# A minibinder for a GCN5 family acetyltransferase, mutation by mutation

The target was a GCN5 family acetyltransferase from Pseudomonadota, or possibly one domain of it. Its site combined an exposed strand edge, hydrophobic side chains from helices and strands, and several positively charged residues.

Target sequence: MPRARVAAMMQEMPLIVARREGRITGFLMTTTRAMNADLPIVQAMFAAYHGTPDAYVYGPICVGEAERGKGLAQRMFAELRRLERGREGILFIRKDNQPSLRAHLKMGMKEVASFPFNGFDFAVYSYIG

Starting binder, 71 residues: MEEVLEELKQLFADMSEEEAREFWRLLLDILDEAERDYEGSEKEPAAITPQKDDDGEPVEIIILEKKPKKN

Modelled complex:
């Protein structure tokens, strides 16, 4: 079940991968606005912040534990911005996830909204590529 | 790997830690298979950009794109 959704997410947008000596060490996924529109949390995010018509959803982003702190997330993000120059990227982050909030602010994103979901508060971040 | 699991749980709201770990493992398997067997994959590299990480060590940033379909 989760495999089919992951495979569908990978079909529509470029996938960005960090690789070291032949080993995958991280990735950055993105999806179109429509792709996960059936998910209630995505519906709640877009209800809080509509964004531009061609905006895409940023994430998930992952860097292997041994590879963190070396700038790989920033390098993957830079490539994403180059590929999608001029398009708005939108993401949500749980507000108690302070490390993620700080990391994404450092990448140049900004908070544009917030929304509650399933008992948690989420920040909506945005950037223009 | 705790931050990866937390991000996955946020994306899928009610995912348990074990489901998130299984999802992460599945993502890595899919990415590794797509990278190794481009002839059988729906994704192929559009660009491989050699770079250096913050420590000056070599790393590659790879863009995998959907293979074009003709209509």
């Amino acid at each position: 079940m989760p495999r089919a959704r992951v495979a569908a997410m990978m079909q529509e947008m470029p996938l960005i991968v960090a690789r070291r000596e032949g080993r995958i060490t991280g990735f950055l996924m993105t999806t179109t606005r429509a792709m996960n529109a059936d998910l209630p949390i995505v519906q709640a995010m877009f209800a809080a912040y509509h964004g531009t018509p061609d905006a895409y959803v940023y994430g998930p982003i992952c860097v292997g534990e041994a590879e963190r702190g070396k700038g790989l997330a920033q390098r993957m993000f830079a490539e994403l911005r180059r590929l999608e120059r001029g398009r708005e990227g939108i993401l949500f982050i749980r507000k108690d996830n302070q490390p993620s909030l700080r990391a994404h602010l450092k990448m140049g994103m900004k908070e544009v909204a917030s929304f509650p979901f399933n008992g948690f508060d989420f920040a909506v971040y945005s950037y223009i590529g | 790997m705790e931050e990866v699991l937390e991000e996955l749980k946020q994306l899928f709201a009610d995912m348990s830690e074990e489901e998130a770990r299984e999802f992460w493992r599945l993502l890595l398997d899919i990415l590794d298979e797509a990278e190794r067997d481009y002839e059988g994959s729906e994704k192929e590299p559009a660009a491989i950009t050699p770079q250096k990480d913050d420590d000056g060590e070599p790393v590659e940033i790879i863009i995998l794109e959907k293979k074009p379909k003709k209509n």

All structures and binding outcomes here were computed predictions; none was measured in an experiment.

In the starting model, binder residues Glu60, Ile62 and Leu64 paired their backbone with target Arg19, Val17 and Leu15. Binder Asp53 and Asp54 formed salt bridges with target Arg20 and Arg75. Below, target residues are identified as such, and all others belong to the binder. Each variant was made from, and compared with, the running best, initially the starting design.

## Step 1

With glutamate 35 to serine, leucine 64 to phenylalanine and lysine 66 to serine in place, the target was predicted to be engaged about as well as by the running best. Ser35 replaced a salt bridge to target Arg19 with a hydrogen bond and touched target Ile24. Phe64 kept leucine's contacts with target Leu15 and Val17, while Ser66 settled against target Gln11 and Glu12. Gains and losses may have cancelled, and none of the mutations was kept.

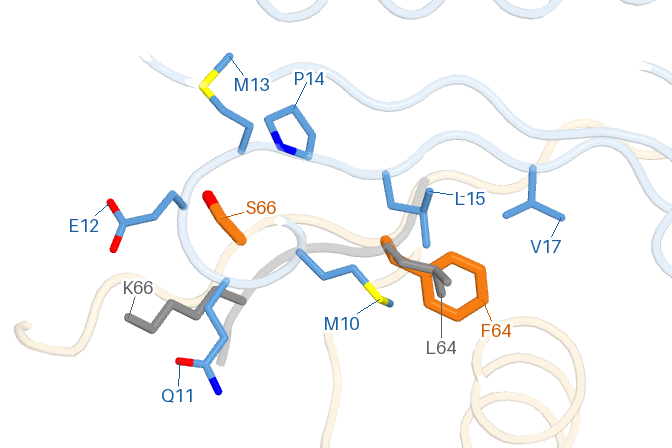
Leucine 64 to phenylalanine and lysine 66 to serine, with old side chains gray, new ones orange and target residues, including Gln11, Leu15 and Val17, blue. Dashes in these pictures mark polar contacts in a single prediction; only those that persist from model to model count as bonds in the text.

## Step 2

The lysine 43 to valine variant was expected to bind more tightly than the running best. Lysine had made no lasting target contact, whereas valine rested against target Met10, and Leu27 also reached target Met29. Valine suits strands, and its hydrophobic side chain probably complemented target Met10. This variant became the running best.

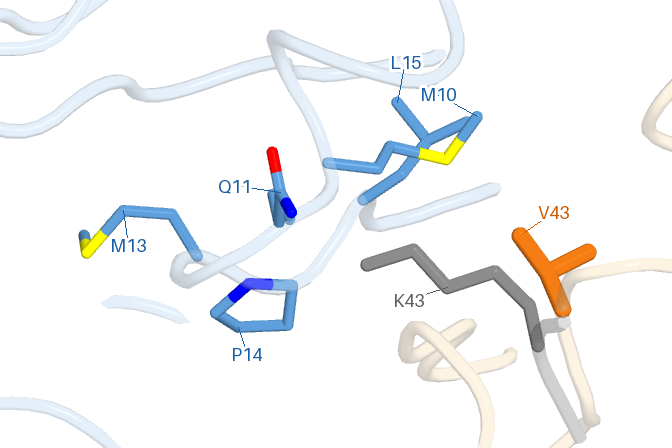
Lysine 43 to valine, with target Met10, Gln11 and Leu15.

## Step 3

With aspartate 53 to proline, predicted affinity fell sharply. Aspartate had formed a salt bridge with target Arg20 and leaned on target Lys70. The variant could not be placed reliably, so its contacts were unknown. Proline removed the charge and may have distorted the strand. It was discarded.

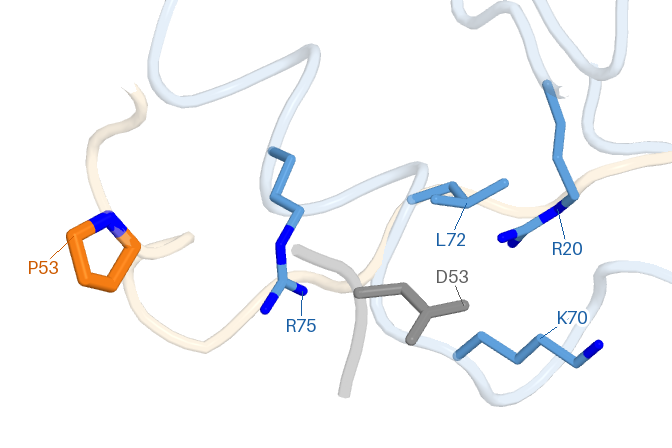
Aspartate 53 to proline, overlaid on the earlier pose, with target Arg20, Lys70 and Arg75.

## Step 4

Put simply, leucine 5 to proline made the binder stick far more tightly in the prediction. Leucine had lacked a stable partner, but proline met target Pro2. The binder shifted, and Gln10 gained contacts with target Ile41 and Phe117, including a hydrogen bond to the former's backbone. Proline's rigidity may have favored this arrangement, despite the loss of Glu35's salt bridge to target Arg19. Pro5 joined Val43 in the running best.

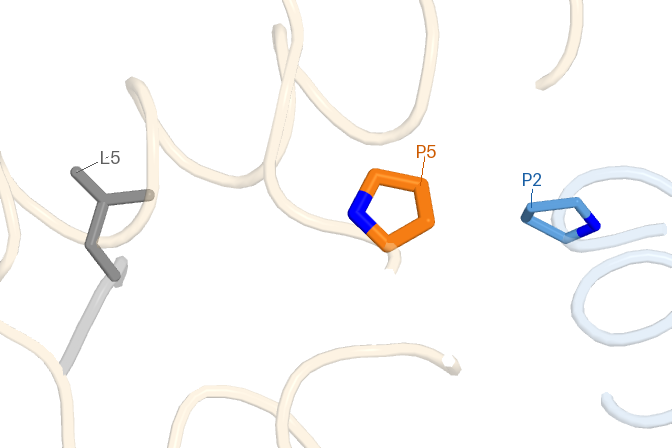
Leucine 5 to proline beside target Pro2, with the old binder overlaid on the new pose.

## Step 5

Together, phenylalanine 12 to tyrosine, aspartate 32 to proline and aspartate 54 to threonine seemed to hurt predicted binding badly. Tyr12 still touched target Pro60, but positions 32 and 54 lost their salt bridges to target Arg3 and Arg75. The binder also moved, undoing Gln10's new contacts. Lost charge pairing was a plausible cause, though no single mutation could be blamed. All were dropped.

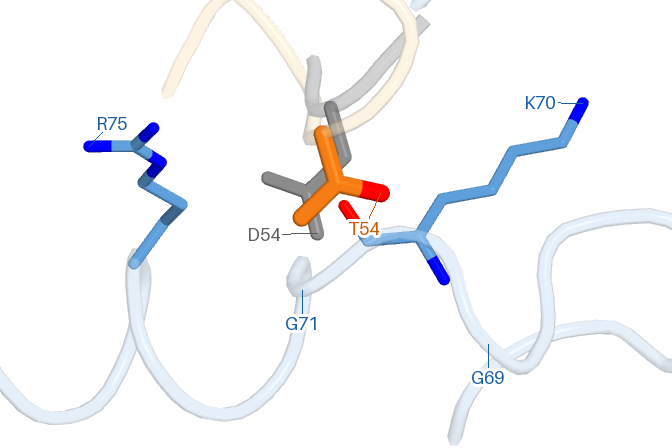
Aspartate 54 to threonine, with target Lys70, Gly71 and Arg75.

## Step 6

For leucine 31 to lysine, the computed verdict was weaker binding. Leucine had nestled among target Arg3, Val6, Ala7 and Met10. In a shifted pose, lysine lay against target Ile24 instead, and Gln10 lost its hydrogen bond. A positive charge probably suited that largely hydrophobic helix face poorly, particularly near an arginine. Leu31 stayed.

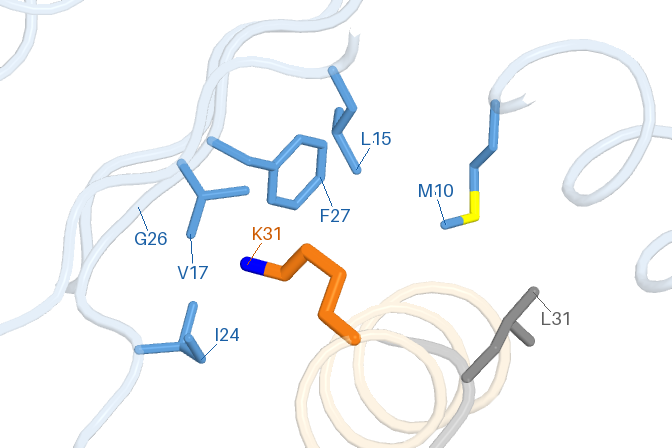
Leucine 31 to lysine, with target Met10 and Ile24 and the old binder overlaid on the new pose.

## Step 7

With leucine 27 to phenylalanine in place, the target was predicted to be engaged less well than by the running best. Leucine had touched target Val6, Phe27 and Met29. The new ring kept target Phe27 but exchanged the others for target Leu15 as the binder moved. It may have been too bulky for leucine's niche, and was rejected.

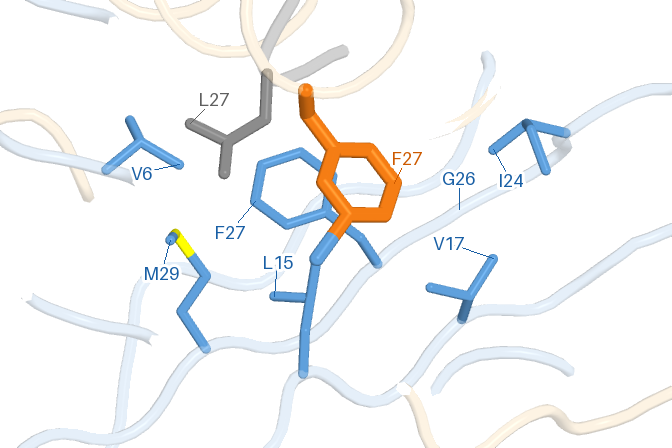
Leucine 27 to phenylalanine, with target Val6, Leu15, Phe27 and Met29.

## Step 8

The leucine 64 to arginine variant was expected to bind more weakly than the running best. The backbone hydrogen bond to target Leu15 and the contact with target Val17 survived, but packing against target Leu15 did not. Arginine also brought its charge near target Arg19, probably causing repulsion that neither leucine nor phenylalanine had faced. Leu64 was retained.

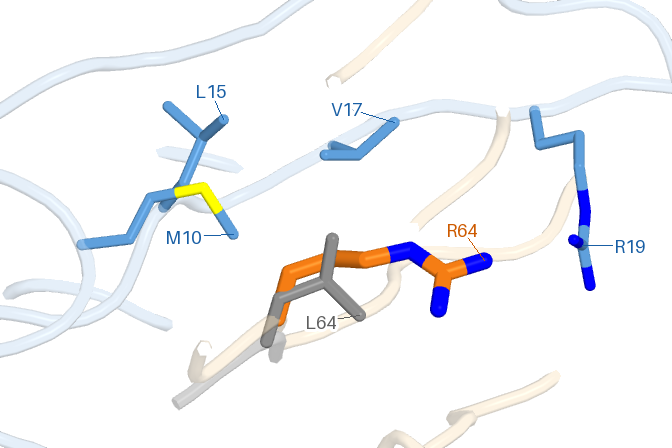
Leucine 64 to arginine, with target Leu15, Val17 and Arg19.

## Step 9

With isoleucine 61 to valine, predicted affinity stayed about where it was. The shorter side chain still met target Glu79 but no longer reached target Ala18 or Arg75. Those contacts apparently contributed little, and valine shares isoleucine's preference for strands. The running best was unchanged.

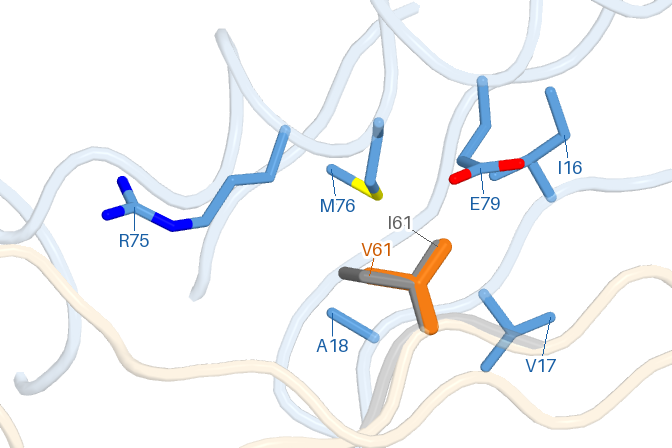
Isoleucine 61 to valine, with target Ala18, Arg75 and Glu79.

## Step 10

In short, aspartate 14 to tryptophan made the modelled binder stick less tightly. Aspartate had sat against target Ile93, Arg94 and Asn97, hydrogen bonding to the asparagine and to the arginine's backbone. Tryptophan lay on target Leu39 and Ile41 instead, and Gln10 lost its hold as the pose changed. The large ring apparently could not make up for those polar interactions, and Asp14 stayed.

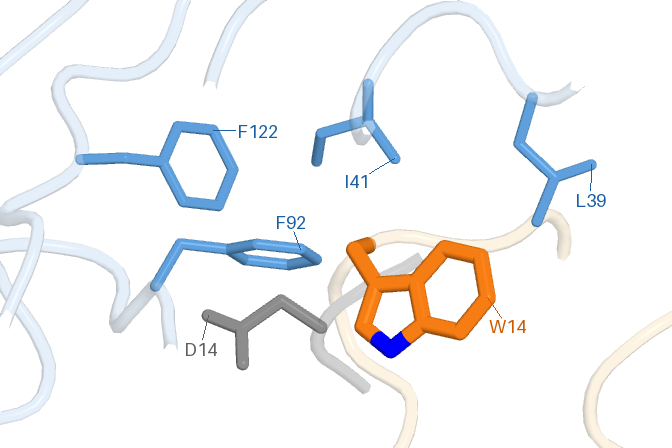
Aspartate 14 to tryptophan, with target Leu39 and Ile41 and the old binder overlaid on the new pose.

## Step 11

The combination of leucine 28 to glutamate, glutamate 42 to tyrosine and glutamate 65 to tryptophan appeared to damage predicted binding severely. Position 28 lost contact with target Arg3, position 42 moved from target Gln11 to target Ala7, and position 65 remained on target Pro14. The pose shifted too, but the contacts did not single out a cause. The set was discarded.

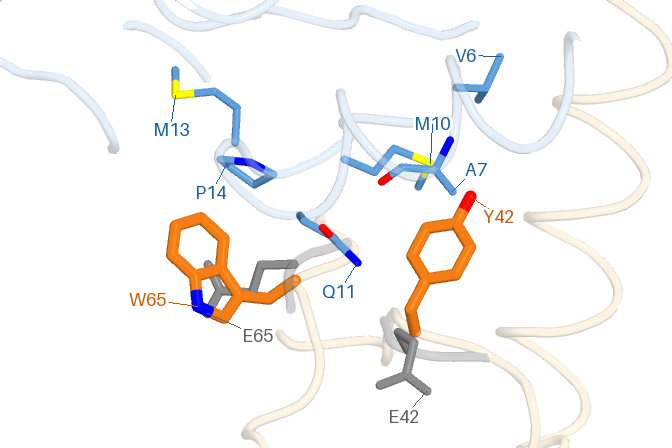
Glutamate 65 to tryptophan and glutamate 42 to tyrosine, with target Ala7, Gln11 and Pro14.

## Step 12

For phenylalanine 23 to leucine, the computed verdict was roughly steady binding. Leucine preserved the contacts with target Phe27 and Cys62 and added target Pro60, suggesting that an aromatic ring was unnecessary here. The mutation was not carried forward.

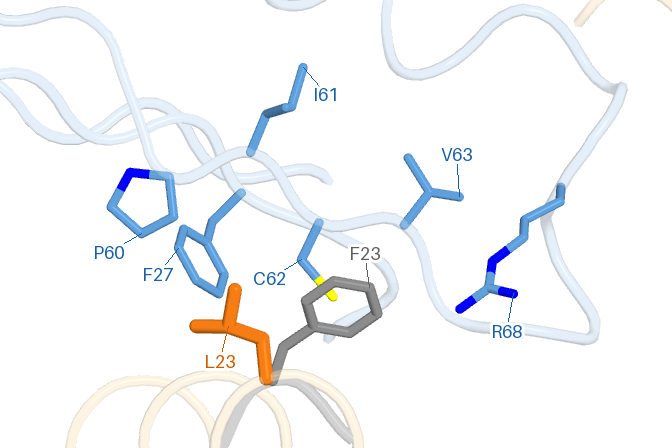
Phenylalanine 23 to leucine, with target Phe27, Pro60 and Cys62.

## Step 13

With isoleucine 30 to methionine in place, the target was predicted to be engaged far less well than by the running best. Isoleucine had covered target Leu15, Val17 and Ile24 on the sheet, whereas methionine lay on target Val6 and Met10 in a helix. The binder shifted, and Gln10 left target Ile41 and Phe117. The stiffer, branched isoleucine may have held the pose better, and it was retained.

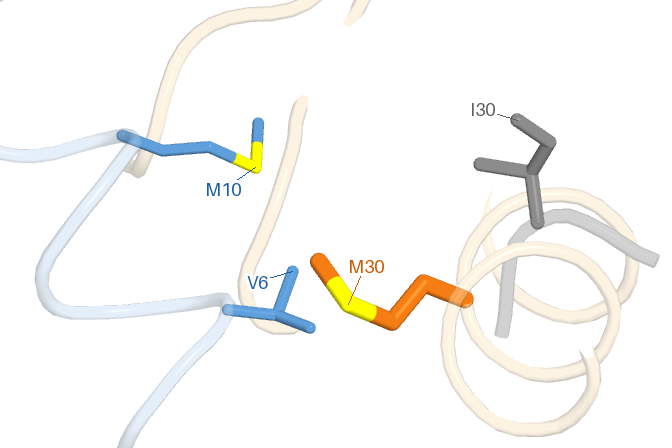
Isoleucine 30 to methionine, with target Val6 and Met10 and the old binder overlaid on the new pose.

## Step 14

The leucine 27 to isoleucine variant was expected to bind much more weakly than the running best. Isoleucine kept target Val6 and Phe27 but missed target Met29, and a shift again broke Gln10's contacts. Since the two side chains are isomers, and phenylalanine had also fared worse, this position probably depended on shape as well as hydrophobicity. Leu27 stayed.

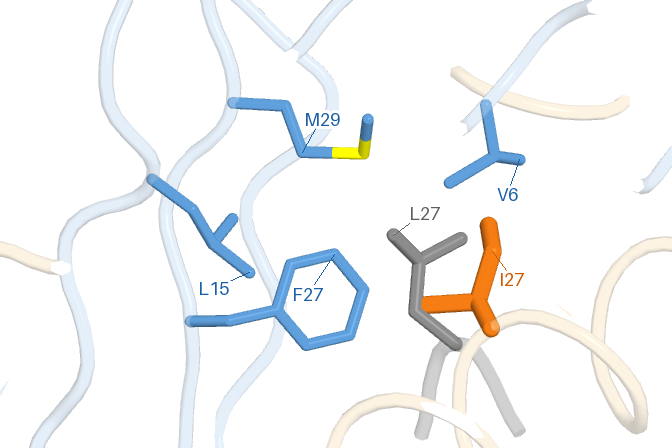
Leucine 27 to isoleucine, with target Val6, Phe27 and Met29.

## Step 15

With phenylalanine 23 to alanine, aspartate 29 to glutamate and glutamate 42 to aspartate, predicted affinity rose. Ala23 still touched target Phe27 and Cys62, and Asp42 still met target Gln11. Position 29 lost a glancing contact with target Ile24, and Leu27 parted from target Met29, so that contact was evidently dispensable. The contacts did not explain the gain, and this step alone could not assign credit. All three mutations entered the running best.

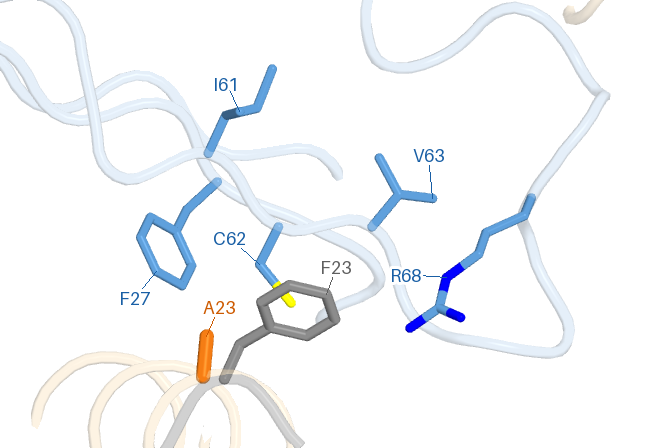
Phenylalanine 23 to alanine, with target Phe27, Cys62 and Arg68.

## Step 16

Put plainly, leucine 28 to phenylalanine made the binder stick less tightly in the model. Both side chains lay against target Arg3, but with the ring present, Trp24 lost that arginine and Glu7 lost its packing against target Arg5, although Leu27 regained target Met29. The larger residue may have crowded its neighbors. It was not kept.

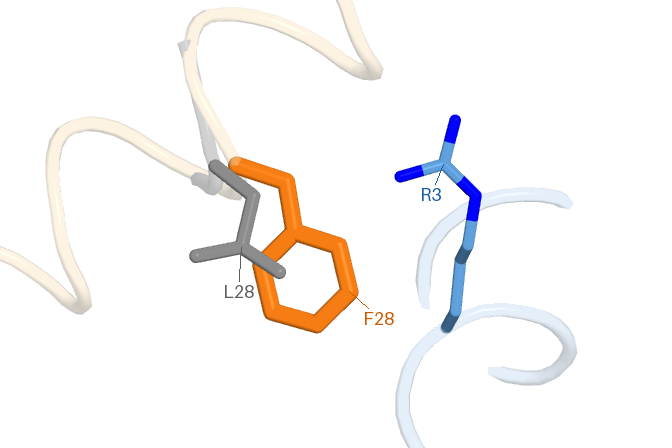
Leucine 28 to phenylalanine, with target Arg3.

## Step 17

Changing glutamate 29 back to aspartate seemed not to matter for predicted binding. Aspartate only grazed target Ile24, and glutamate had held no regular contact. This suggested that position 29 had contributed little in step 15. The running best kept Glu29.

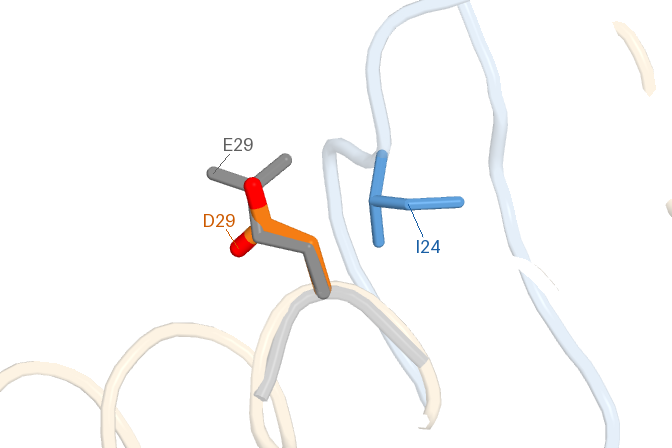
Glutamate 29 to aspartate, with target Ile24.

## Step 18

For aspartate 42 back to glutamate, the computed verdict was essentially unchanged binding. Either acid rested against target Gln11, and Asp42 stayed. Together with step 17, this pointed to Ala23 as the likeliest source of the gain in step 15, perhaps through reduced bulk, although it was never tested alone.

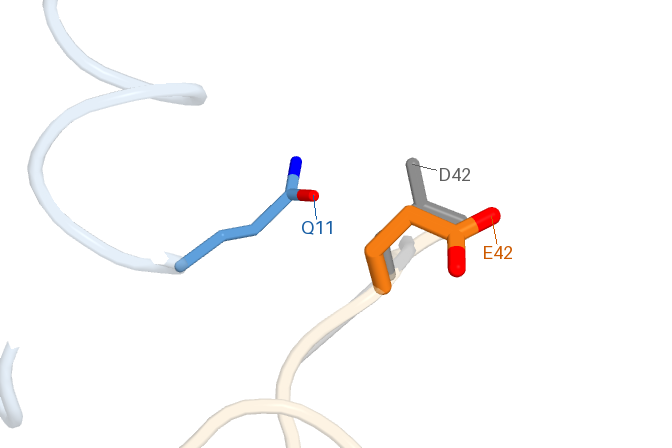
Aspartate 42 to glutamate, with target Gln11.

## Step 19

With glutamate 2 to asparagine, aspartate 37 to glutamate and glutamine 51 to leucine in place, the target was predicted to be engaged about as well as by the running best. Positions 2 and 37 had no persistent target contact before or after. Leu51 lay against target Arg75, which glutamine had only brushed, but the set brought no evident benefit and was not adopted.

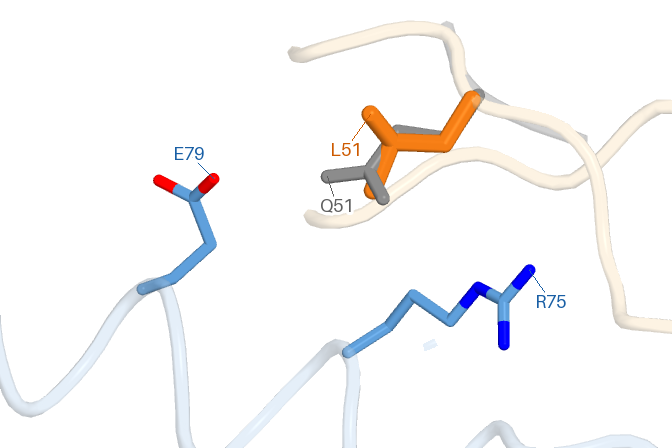
Glutamine 51 to leucine, with target Arg75 and Glu79.

## The best design overall

The highest-ranked design came from step 15 and was predicted to bind far better than the start. It carried leucine 5 to proline, phenylalanine 23 to alanine, aspartate 29 to glutamate, glutamate 42 to aspartate and lysine 43 to valine.

Final sequence: MEEVPEELKQLFADMSEEEAREAWRLLLEILDEAERDYEGSDVEPAAITPQKDDDGEPVEIIILEKKPKKN

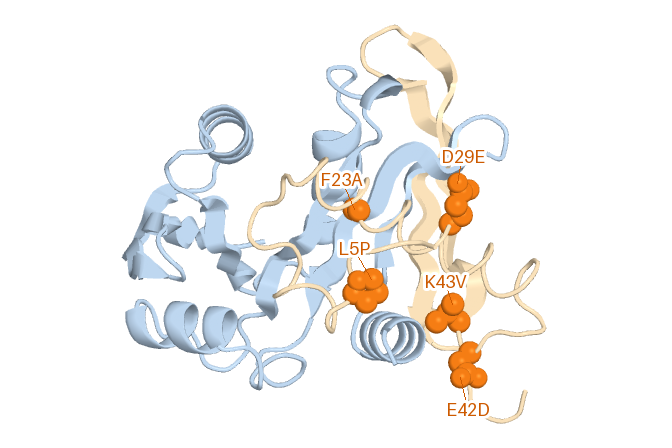
The whole final complex, with the target pale blue, the binder pale orange and side chains that differ from the start as orange spheres.

## What this target wants from a binder

The predictions favored closely fitted aliphatic side chains between the target's first helix and its sheet: leucine at binder positions 27 and 31, isoleucine at 30 and valine at 43. They also favored Pro5 against target Pro2, in a pose that let Gln10 hydrogen bond to target Ile41, an interaction missing from many lower-ranked variants. Alanine sufficed at position 23, and the small, polar Asp14 suited target Arg94 and Asn97.

Along the target's exposed strand, the favored models paired the backbone of binder residues 60, 62 and 64, with isoleucine or valine at 61 and a hydrophobic residue at 64. They also kept aspartates at 32, 53 and 54 opposite target Arg3, Arg20 and Arg75, although the value of each charge was never isolated.

The predictions disfavored positive charge at 31 or 64, large rings at 14, 27 or 28, and proline at 53. Even isoleucine at 27 or methionine at 30 carried a large predicted cost, suggesting that this surface needed side chains of matching shape as well as matching chemistry.